# Substitutions in an antibody Fv against a DUF4440 domain-containing protein

The target was a DUF4440 domain-containing protein from Bacillaceae.

Target sequence (residues written without a prefix): MTYDYQELNDLLANDFLEFGSSGNSYDKKAQLYAVSNRTTTNNSIQFTVTDFNIKLLASYVLLATYRTYRHNDSKLALRSSIWKLNEGKWQMIFHQGTPTT

Starting Fv (heavy chain H: and light chain L:, each numbered sequentially): VH: EVQLVESGGGLVQPGGSLRLSCAASGFTSSFYVMHWVRQAPGKGLEWVASIFPFFNYPSYADSVKGRFTISADTSKNTAYLQMNSLRAEDTAVYYCARTSPGVFLPGMAYWGQGTLVTVSS VL: DIQMTQSPSSLSASVGDRVTITCRASQSTGYLLAWYQQKPGKAPKLLIYSGSYLQSGVPSRFSGSRSGTDFTLTISSLQPEDFATYYCQQMDVLPDYRITFGQGTKVEIK

Predicted complex (target, then binder):
């Protein structure tokens, strides 16, 4: 699973904030920088997703919650994302990964 | 140009199985939702199933839960609908459809032309 | 499950008329609604997404609006090519992701 720069730029809100499962914080600029520096078509990251749920928090705001198992390194995490409707498109304004044991 | 092509429809007896395929071309993104929507002769549209390939998360209409399985092979840009224990009321034209980029857009911007499934003795 | 009640089930109108089709959700869905046009023997075509946003290539005479749980598709000046069946479609997120179509509105031109 890979993103190119333009796809990620379209999916992330300008005020995007991520608290990564490693404990680090990232913004949209950091995510775009990481994609720009990736080697092309490297290994796909594979996730198994369970317990996916969406809640409508407001007419233009969604909360997505789910659980991931990352096959590359067997990492388990709980995940949350907040999505906002901006000019007809849903963009992610927040993402948090919380590692589990 | 974006294109969706369904295949795998046909005549099948009640209790039988079919597997539908939806081949997508002209897309570069893995961040989309693929849908199956059916329409019985002379009737309205009925949602059947969806898959979020990014999340590997399928969803089903109550009428097909336990009988149908949606899946996707992102390396081939193809979605599938495995239909088991088919009933006469499953007779319909089956469309595949896809959102524009954006996981939660309630709009299916791209549609195939449909494949007919007939369930009859 | 969210129920969608689309009205009217059919209507007849003249070229140039203003046509209004209503879709009522049994509970609030925010802007998680779309509108489609379908002509006989063809796949549906997306007109309006996210409640009120016009899909690319769709004429500006089509518009969508929301008041509470009531969603409205308006055709400001009906054209001969607008003879079709129209469907609303909603996304529900409880308990799971789910999509529901309205029953359809057949628009016939007098």
């Amino acid at each position: 699973m890979t993103y190119d720069y333009q796809e990620l730029n379209d999916l992330l809100a300008n005020d995007f904030l991520e608290f990564g499962s490693s404990g680090n914080s990232y913004d949209k600029k950091a995510q775009l920088y990481a994609v720009s520096n990736r080697t092309t078509t490297n290994n796909s990251i594979q996730f198994t997703v369970t317990d996916f749920n969406i809640k409508l928090l407001a007419s233009y705001v969604l909360l997505a919650t789910y659980r991931t198992y990352r096959h590359n390194d067997s990492k388990l995490a709980l995940r949350s994302s907040i999505w906002k409707l901006n000019e007809g498109k849903w963009q992610m304004i927040f993402h948090q990964g919380t590692p589990t044991t | 140009e974006v294109q969706l092509v369904e295949s795998g429809g046909g005549l099948v007896q009640p209790g039988g199985s079919l597997r539908l395929s939806c081949a997508a071309s002209g897309f570069t993104s893995s961040f989309y939702v693929m849908h199956w929507v059916r329409q019985a002769p002379g009737k309205g549209l009925e949602w059947v199933a969806s898959i979020f390939p990014f999340f590997n998360y399928p969803s089903y209409a109550d009428s097909v839960k336990g009988r149908f399985t949606i899946s996707a092979d992102t390396s081939k840009n193809t979605a599938y609908l495995q239909m088991n224990s088919l009933r006469a009321e499953d007779t319909a034209v089956y469309y595949c459809a896809r959102t524009s980029p954006g996981v939660f857009l309630p709009g299916m911007a791209y549609w195939g032309q449909g494949t007919l499934v007939t369930v009859s003795s | 499950d969210i129920q969608m009640t689309q009205s009217p089930s059919s209507l007849s109108a003249s070229v140039g008329d203003r046509v209004t089709i209503t879709c009522r959700a049994s509970q609030s869905t925010g802007y998680l609604l779309a509108w489609y046009q379908q002509k006989p023997g063809k796949a549906p075509k997306l007109l309006i997404y996210s409640g009120s946003y016009l899909q690319s290539g769709v004429p500006s005479r089509f518009s969508g609006s929301r008041s509470g749980t009531d969603f409205t598709l308006t055709i400001s000046s009906l054209q001969p090519e607008d003879f079709a069946t129209y469907y609303c479609q909603q996304m529900d997120v409880l308990p799971d992701y789910r999509i529901t179509f309205g029953q359809g509105t057949k628009v016939e031109i007098k």

All structures and binding effects described here were computed, and none was measured experimentally.

## Design 1: H:Phe31 to Tyr and L:Tyr31 to Ser

H:Phe31 in CDR-H1 rested against the target's Tyr3, Leu11 and Trp83, while L:Tyr31 in CDR-L1 touched Ser59. Predicted binding was essentially unchanged, so the starting Fv remained the incumbent, the best design so far. H:Tyr31 kept only Leu11, and L:Ser31 made no lasting contact. The lost contacts may have mattered little, or the substitutions may have offset each other.

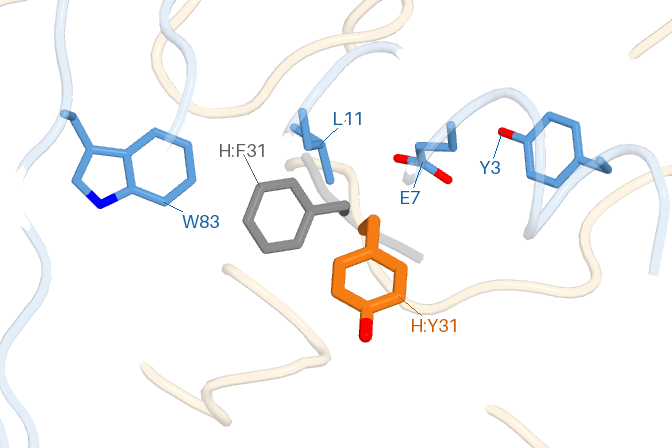
H:Phe31 to Tyr, with the old side chain gray, the new one orange, and target Tyr3, Glu7, Leu11 and Trp83 blue. Here and below, any dashes link polar atoms that lie close in one sampled model; the text follows the consensus of the predictions, so the two can differ.

## Design 2: H:Pro58 to Ile and L:Tyr31 to Pro

H:Pro58 in CDR-H2 had no stable target contact, and L:Tyr31 lay against Ser59. The calculation favored this pair, and it became the incumbent. L:Pro31 still touched Ser59, and H:Ile58 stayed unengaged. Nearby, H:Asn56 gained a hydrogen bond to the Val49 backbone, while H:Phe104 in CDR-H3 left Leu62. Proline restricts the backbone, so removing one and adding another may have reshaped the loops, though neither substitution could be credited alone.

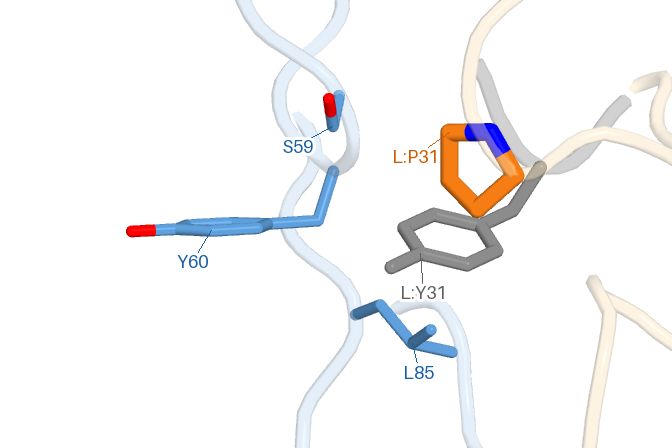
L:Tyr31 to Pro beside target Ser59, Tyr60 and Leu85.

## Design 3: L:Tyr53 to Arg

L:Tyr53 in CDR-L2 covered Leu85, Glu87 and Gly88. With arginine there, the Fv was far less likely to bind, by the model. No reliable binding pose emerged. Although arginine might have paired with Glu87, this patch seemed to need the flat ring more than an opposite charge.

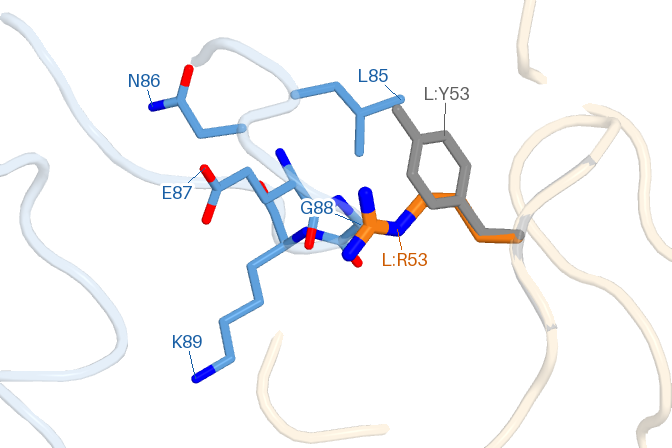
L:Tyr53 to Arg, overlaid on the incumbent's pose, with target Leu85 through Lys89.

## Design 4: H:Phe55 to Pro

H:Phe55 in CDR-H2 sat against the target's Val49, Phe52 and Tyr66. Predicted binding was greatly reduced, and the model could not place the Fv with confidence. Proline removed an aromatic ring from a hydrophobic patch and may also have distorted the loop.

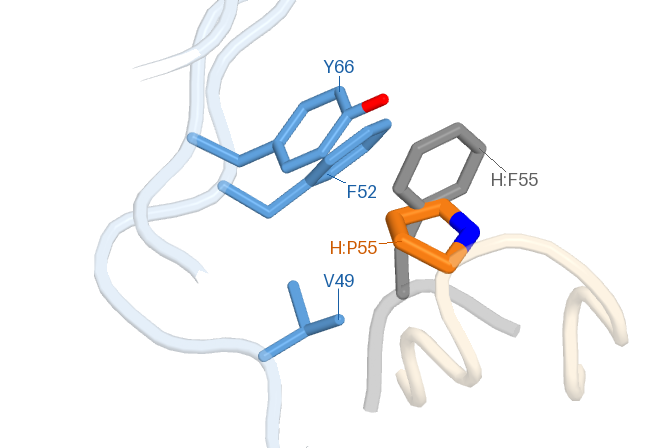
H:Phe55 to Pro with target Val49, Phe52 and Tyr66.

## Design 5: H:Ser30 to Val

H:Ser30 in CDR-H1 contacted Met1. The calculation was about neutral on valine, and the incumbent stayed. H:Val30 only grazed Met1, while H:Phe104 regained Leu62. Extra hydrophobic surface beside the target's first residue apparently offered little.

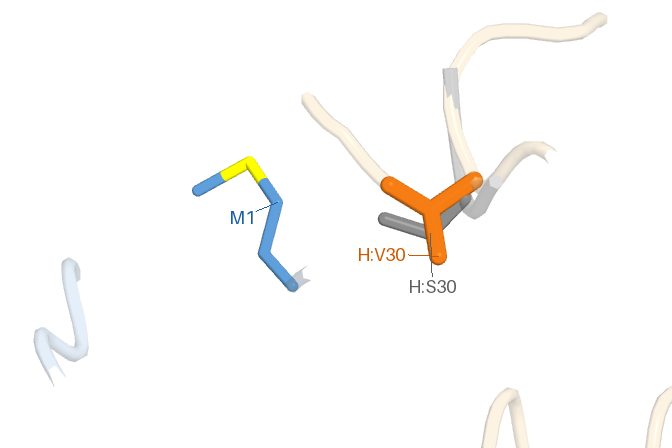
H:Ser30 to Val next to target Met1.

## Design 6: H:Phe54 to Tyr and H:Pro101 to Lys

H:Phe54 in CDR-H2 leaned on Met1, and H:Pro101 in CDR-H3 brushed Leu11. Together the substitutions were expected to reduce affinity. Yet H:Tyr54 kept Met1 and added packing and a hydrogen bond with Tyr3, and H:Lys101 formed a salt bridge with Asp10. Polar pairs often barely repay the cost of shedding water, and these may not have offset losing proline's rigidity and the bond from H:Asn56 to Val49.

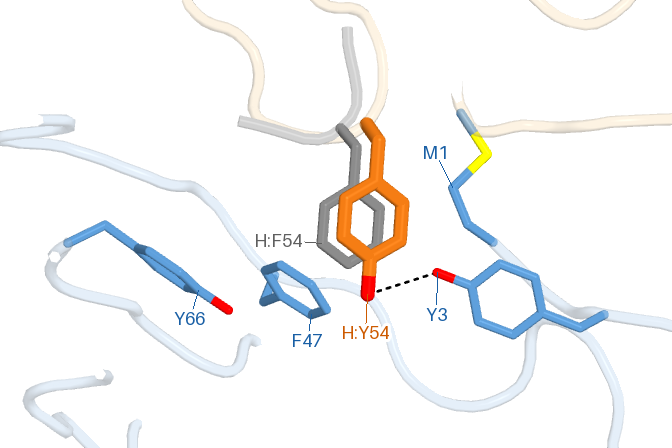
H:Phe54 to Tyr among target Met1, Tyr3, Phe47 and Tyr66.

## Design 7: H:Phe55 to Leu

The H:Phe55 ring spanned target Val49, Phe52 and Tyr66. Leucine was disfavored by the calculation. It reached only Val49, and the binder's H:Phe52 separated from the target's Phe52. H:Asn56 switched its hydrogen bond to the Phe47 backbone, and H:Ser30 gained bonds to Thr2 and Glu7. Hydrophobicity alone seemed insufficient, probably because leucine could not reproduce the packing between rings.

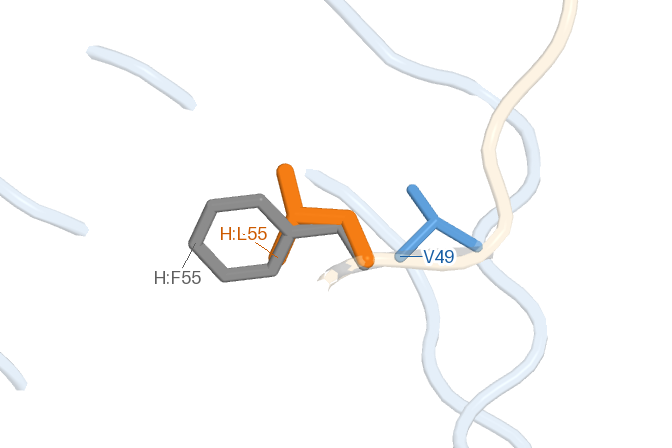
H:Phe55 to Leu near target Val49, with the incumbent overlaid on the new pose.

## Design 8: H:Ser30 to Asn and L:Tyr49 to Phe

H:Ser30 touched Met1, while the framework residue L:Tyr49 lay against Gly88 and hydrogen-bonded to its backbone. Predicted binding was reduced. Both new side chains kept their packing partners, but phenylalanine lacked the hydroxyl for the Gly88 bond, and H:Asn56 lost its bond to Val49. Those losses plausibly explained the result.

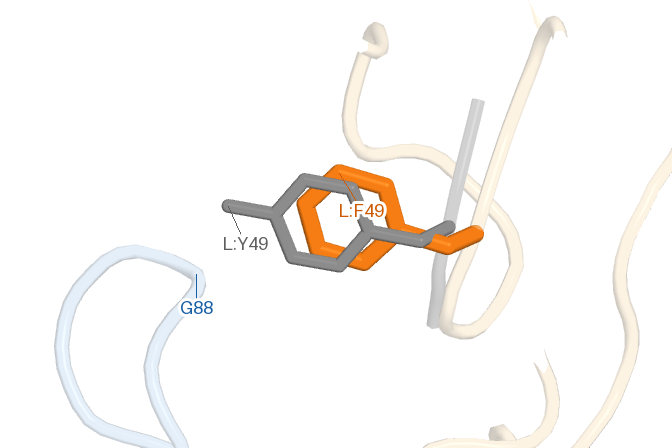
L:Tyr49 to Phe beside target Gly88.

## Design 9: H:Gly102 to Gln

H:Gly102 in CDR-H3 made only glancing contact with Leu11, Trp83 and Trp90. By the model, glutamine made the Fv more likely to bind, and it was carried forward. H:Gln102 packed against Asp10 and Lys89, hydrogen-bonded to the Asp10 backbone, and paired its own backbone with that of Trp90. H:Phe104 and H:Leu105 also engaged Trp90, while giving up Ile54 and Leu62 respectively. Glutamine probably filled unused space and helped anchor the loop.

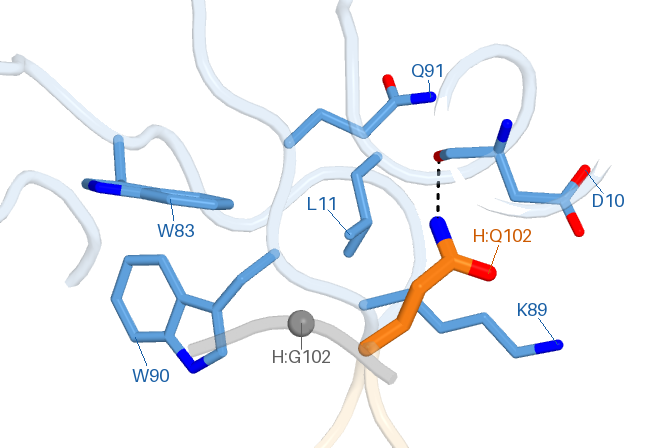
H:Gly102 to Gln with target Asp10, Leu11, Trp83, Lys89 and Trp90.

## Design 10: H:Phe55 to Leu and L:Pro31 to Met

In the new incumbent, H:Phe55 still met target Val49, Phe52 and Tyr66, and L:Pro31 touched Ser59 and Leu85. The calculation strongly disfavored the pair. The pose was too uncertain to interpret. Leucine had already lowered predicted binding alone, and a flexible methionine replacing proline may have added to the cost.

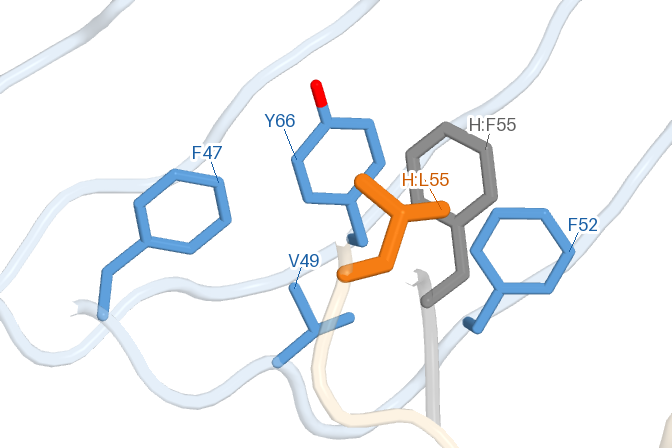
H:Phe55 to Leu with target Phe47, Val49, Phe52 and Tyr66.

## Design 11: H:Phe55 to Leu and H:Val103 to Pro

H:Phe55 occupied the same patch, while H:Val103 in CDR-H3 skimmed Gly88 and Lys89. This combination was expected to reduce affinity sharply. H:Leu55 again held only Val49. H:Pro103 reached Trp83, but H:Phe31 lost both Trp83 and Leu11. Weakening two hydrophobic sites at once likely outweighed the gains in CDR-H3.

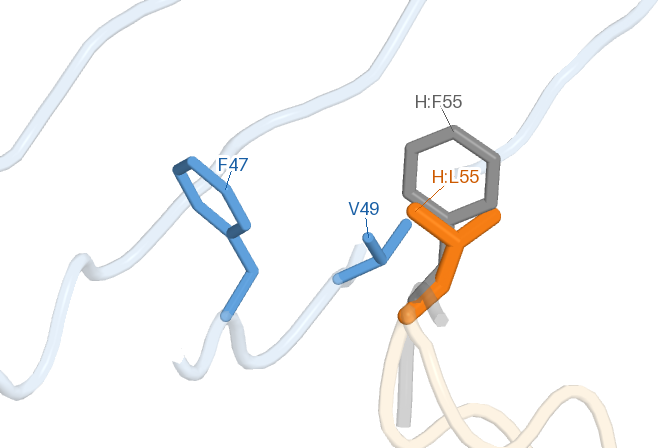
H:Phe55 to Leu near target Phe47 and Val49, with the incumbent overlaid on the new pose.

## Design 12: H:Phe54 to Leu and H:Phe55 to Tyr

H:Phe54 contacted Met1 and Tyr3, next to H:Phe55 on target Val49, Phe52 and Tyr66. The model rated this design less likely to bind. The pose moved, putting H:Leu54 on Trp83 and H:Tyr55 against target Phe52, Ala64, Tyr66 and Trp83, with a hydrogen bond to the last. H:Ser29 lost its bond to Glu7, and H:Phe31 traded Tyr3 and Leu11 for Leu62 and Trp90. Leaving the helix that carries Glu7 and Leu11 may have cost more than the new packing returned.

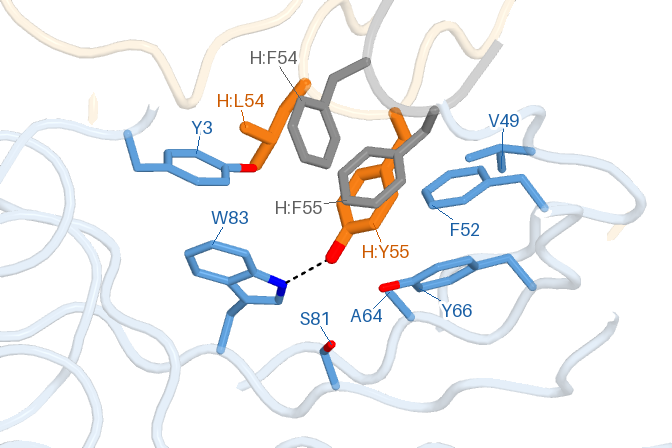
H:Phe54 to Leu and H:Phe55 to Tyr with target Tyr3, Val49, Phe52, Ala64, Tyr66 and Trp83.

## Design 13: H:Ala109 to Glu and L:Leu94 to Gln

Neither H:Ala109 in CDR-H3 nor L:Leu94 in CDR-L3 consistently touched the target. Predicted binding was improved, making this the incumbent. L:Gln94 settled against Lys55, while H:Glu109 found no target partner. H:Ser30 bonded to the Thr2 backbone, H:Pro101 met Glu7, and H:Gln102 moved its side-chain bond to the Trp90 backbone, although H:Phe55 lost Val49. Polar glutamine may have suited a lysine neighbor better than leucine did, but an indirect effect of H:Glu109 remained possible.

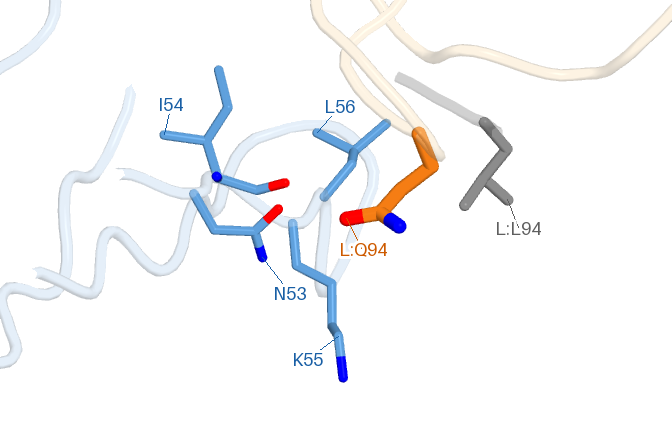
L:Leu94 to Gln along target Asn53, Ile54, Lys55 and Leu56.

## Design 14: H:Phe31 to Leu and H:Val103 to Ser

H:Phe31 bridged Leu11 and Trp83, while H:Val103 now had no regular contact. The pair was disfavored by the calculation. H:Leu31 retained only Trp83, H:Ser103 stayed unengaged, and the newly gained hydrogen bonds of H:Ser30 and H:Gln102 disappeared. Leucine may have been too small to span both partners.

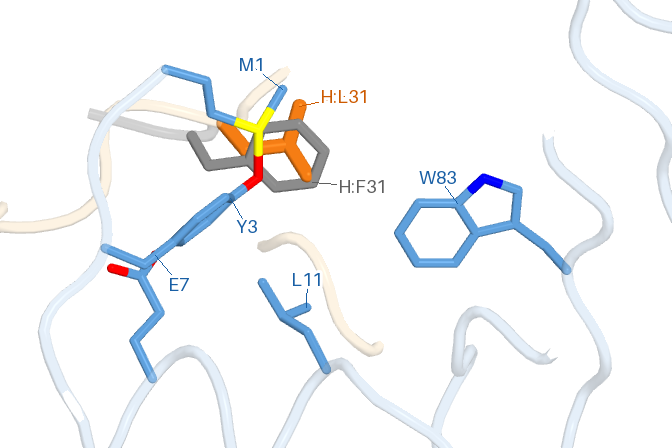
H:Phe31 to Leu with target Met1, Tyr3, Glu7, Leu11 and Trp83.

## Design 15: H:Phe31 to Leu and H:Pro101 to Ile

H:Phe31 lay on Leu11 and Trp83, and H:Pro101 on Glu7. These substitutions were expected to reduce affinity, so the incumbent stood. This time H:Leu31 touched Tyr3 and Leu11 but missed Trp83, and H:Ile101 only brushed Leu11. Incomplete bridging was again a plausible cause, as was a looser CDR-H3 without its proline.

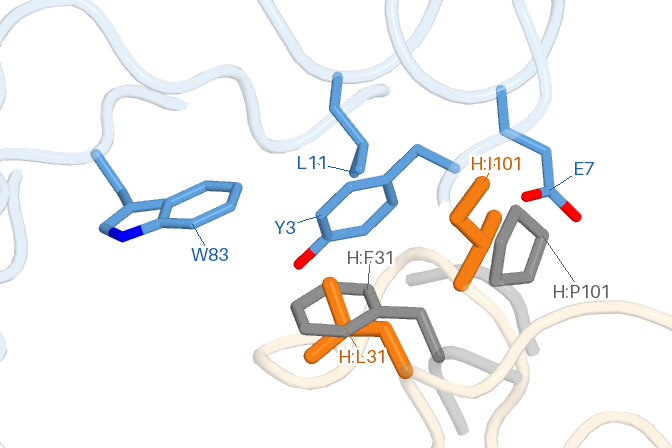
H:Phe31 to Leu and H:Pro101 to Ile with target Tyr3, Glu7, Leu11 and Trp83.

## The resulting Fv and what the target wanted

Design 13 was the best overall, with a confidently modelled interface and predicted binding far above the start. It carried H:Pro58 to Ile, H:Gly102 to Gln, H:Ala109 to Glu, L:Tyr31 to Pro and L:Leu94 to Gln.

Final sequence: VH: EVQLVESGGGLVQPGGSLRLSCAASGFTSSFYVMHWVRQAPGKGLEWVASIFPFFNYISYADSVKGRFTISADTSKNTAYLQMNSLRAEDTAVYYCARTSPQVFLPGMEYWGQGTLVTVSS VL: DIQMTQSPSSLSASVGDRVTITCRASQSTGPLLAWYQQKPGKAPKLLIYSGSYLQSGVPSRFSGSRSGTDFTLTISSLQPEDFATYYCQQMDVQPDYRITFGQGTKVEIK

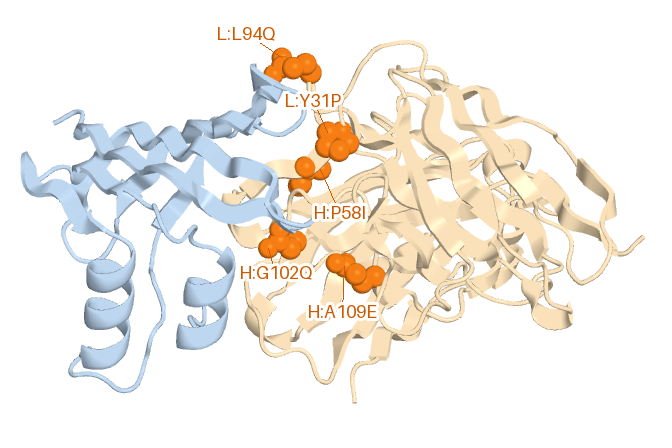
The final complex, with the target pale blue, the binder pale orange and the substituted side chains as orange spheres.

The predictions favored aromatic anchors, most clearly H:Phe55 against target Phe52 and Tyr66, and L:Tyr53 over Glu87 and Gly88. H:Phe31 on Leu11 and Trp83 also seemed to need a ring: a design with tyrosine there was neutral and both with leucine lost ground, though each carried a second substitution. H:Phe104 covered target Phe52, Ile54, Leu62, Trp83 and Trp90, but was never varied.

Around those rings, the model favored polar side chains able to reach the target's backbone. H:Gln102 was the only gain isolated by a single substitution, while H:Asn56 was supported indirectly. L:Pro31 with H:Ile58, and L:Gln94 with H:Glu109, were favored as pairs.

The calculations argued against replacing the anchor rings with leucine, proline or arginine, and disfavored the paired substitutions that removed H:Phe54, H:Pro101 or L:Tyr49. A new hydrogen bond or salt bridge did not guarantee better predicted binding when existing contacts were lost along the way.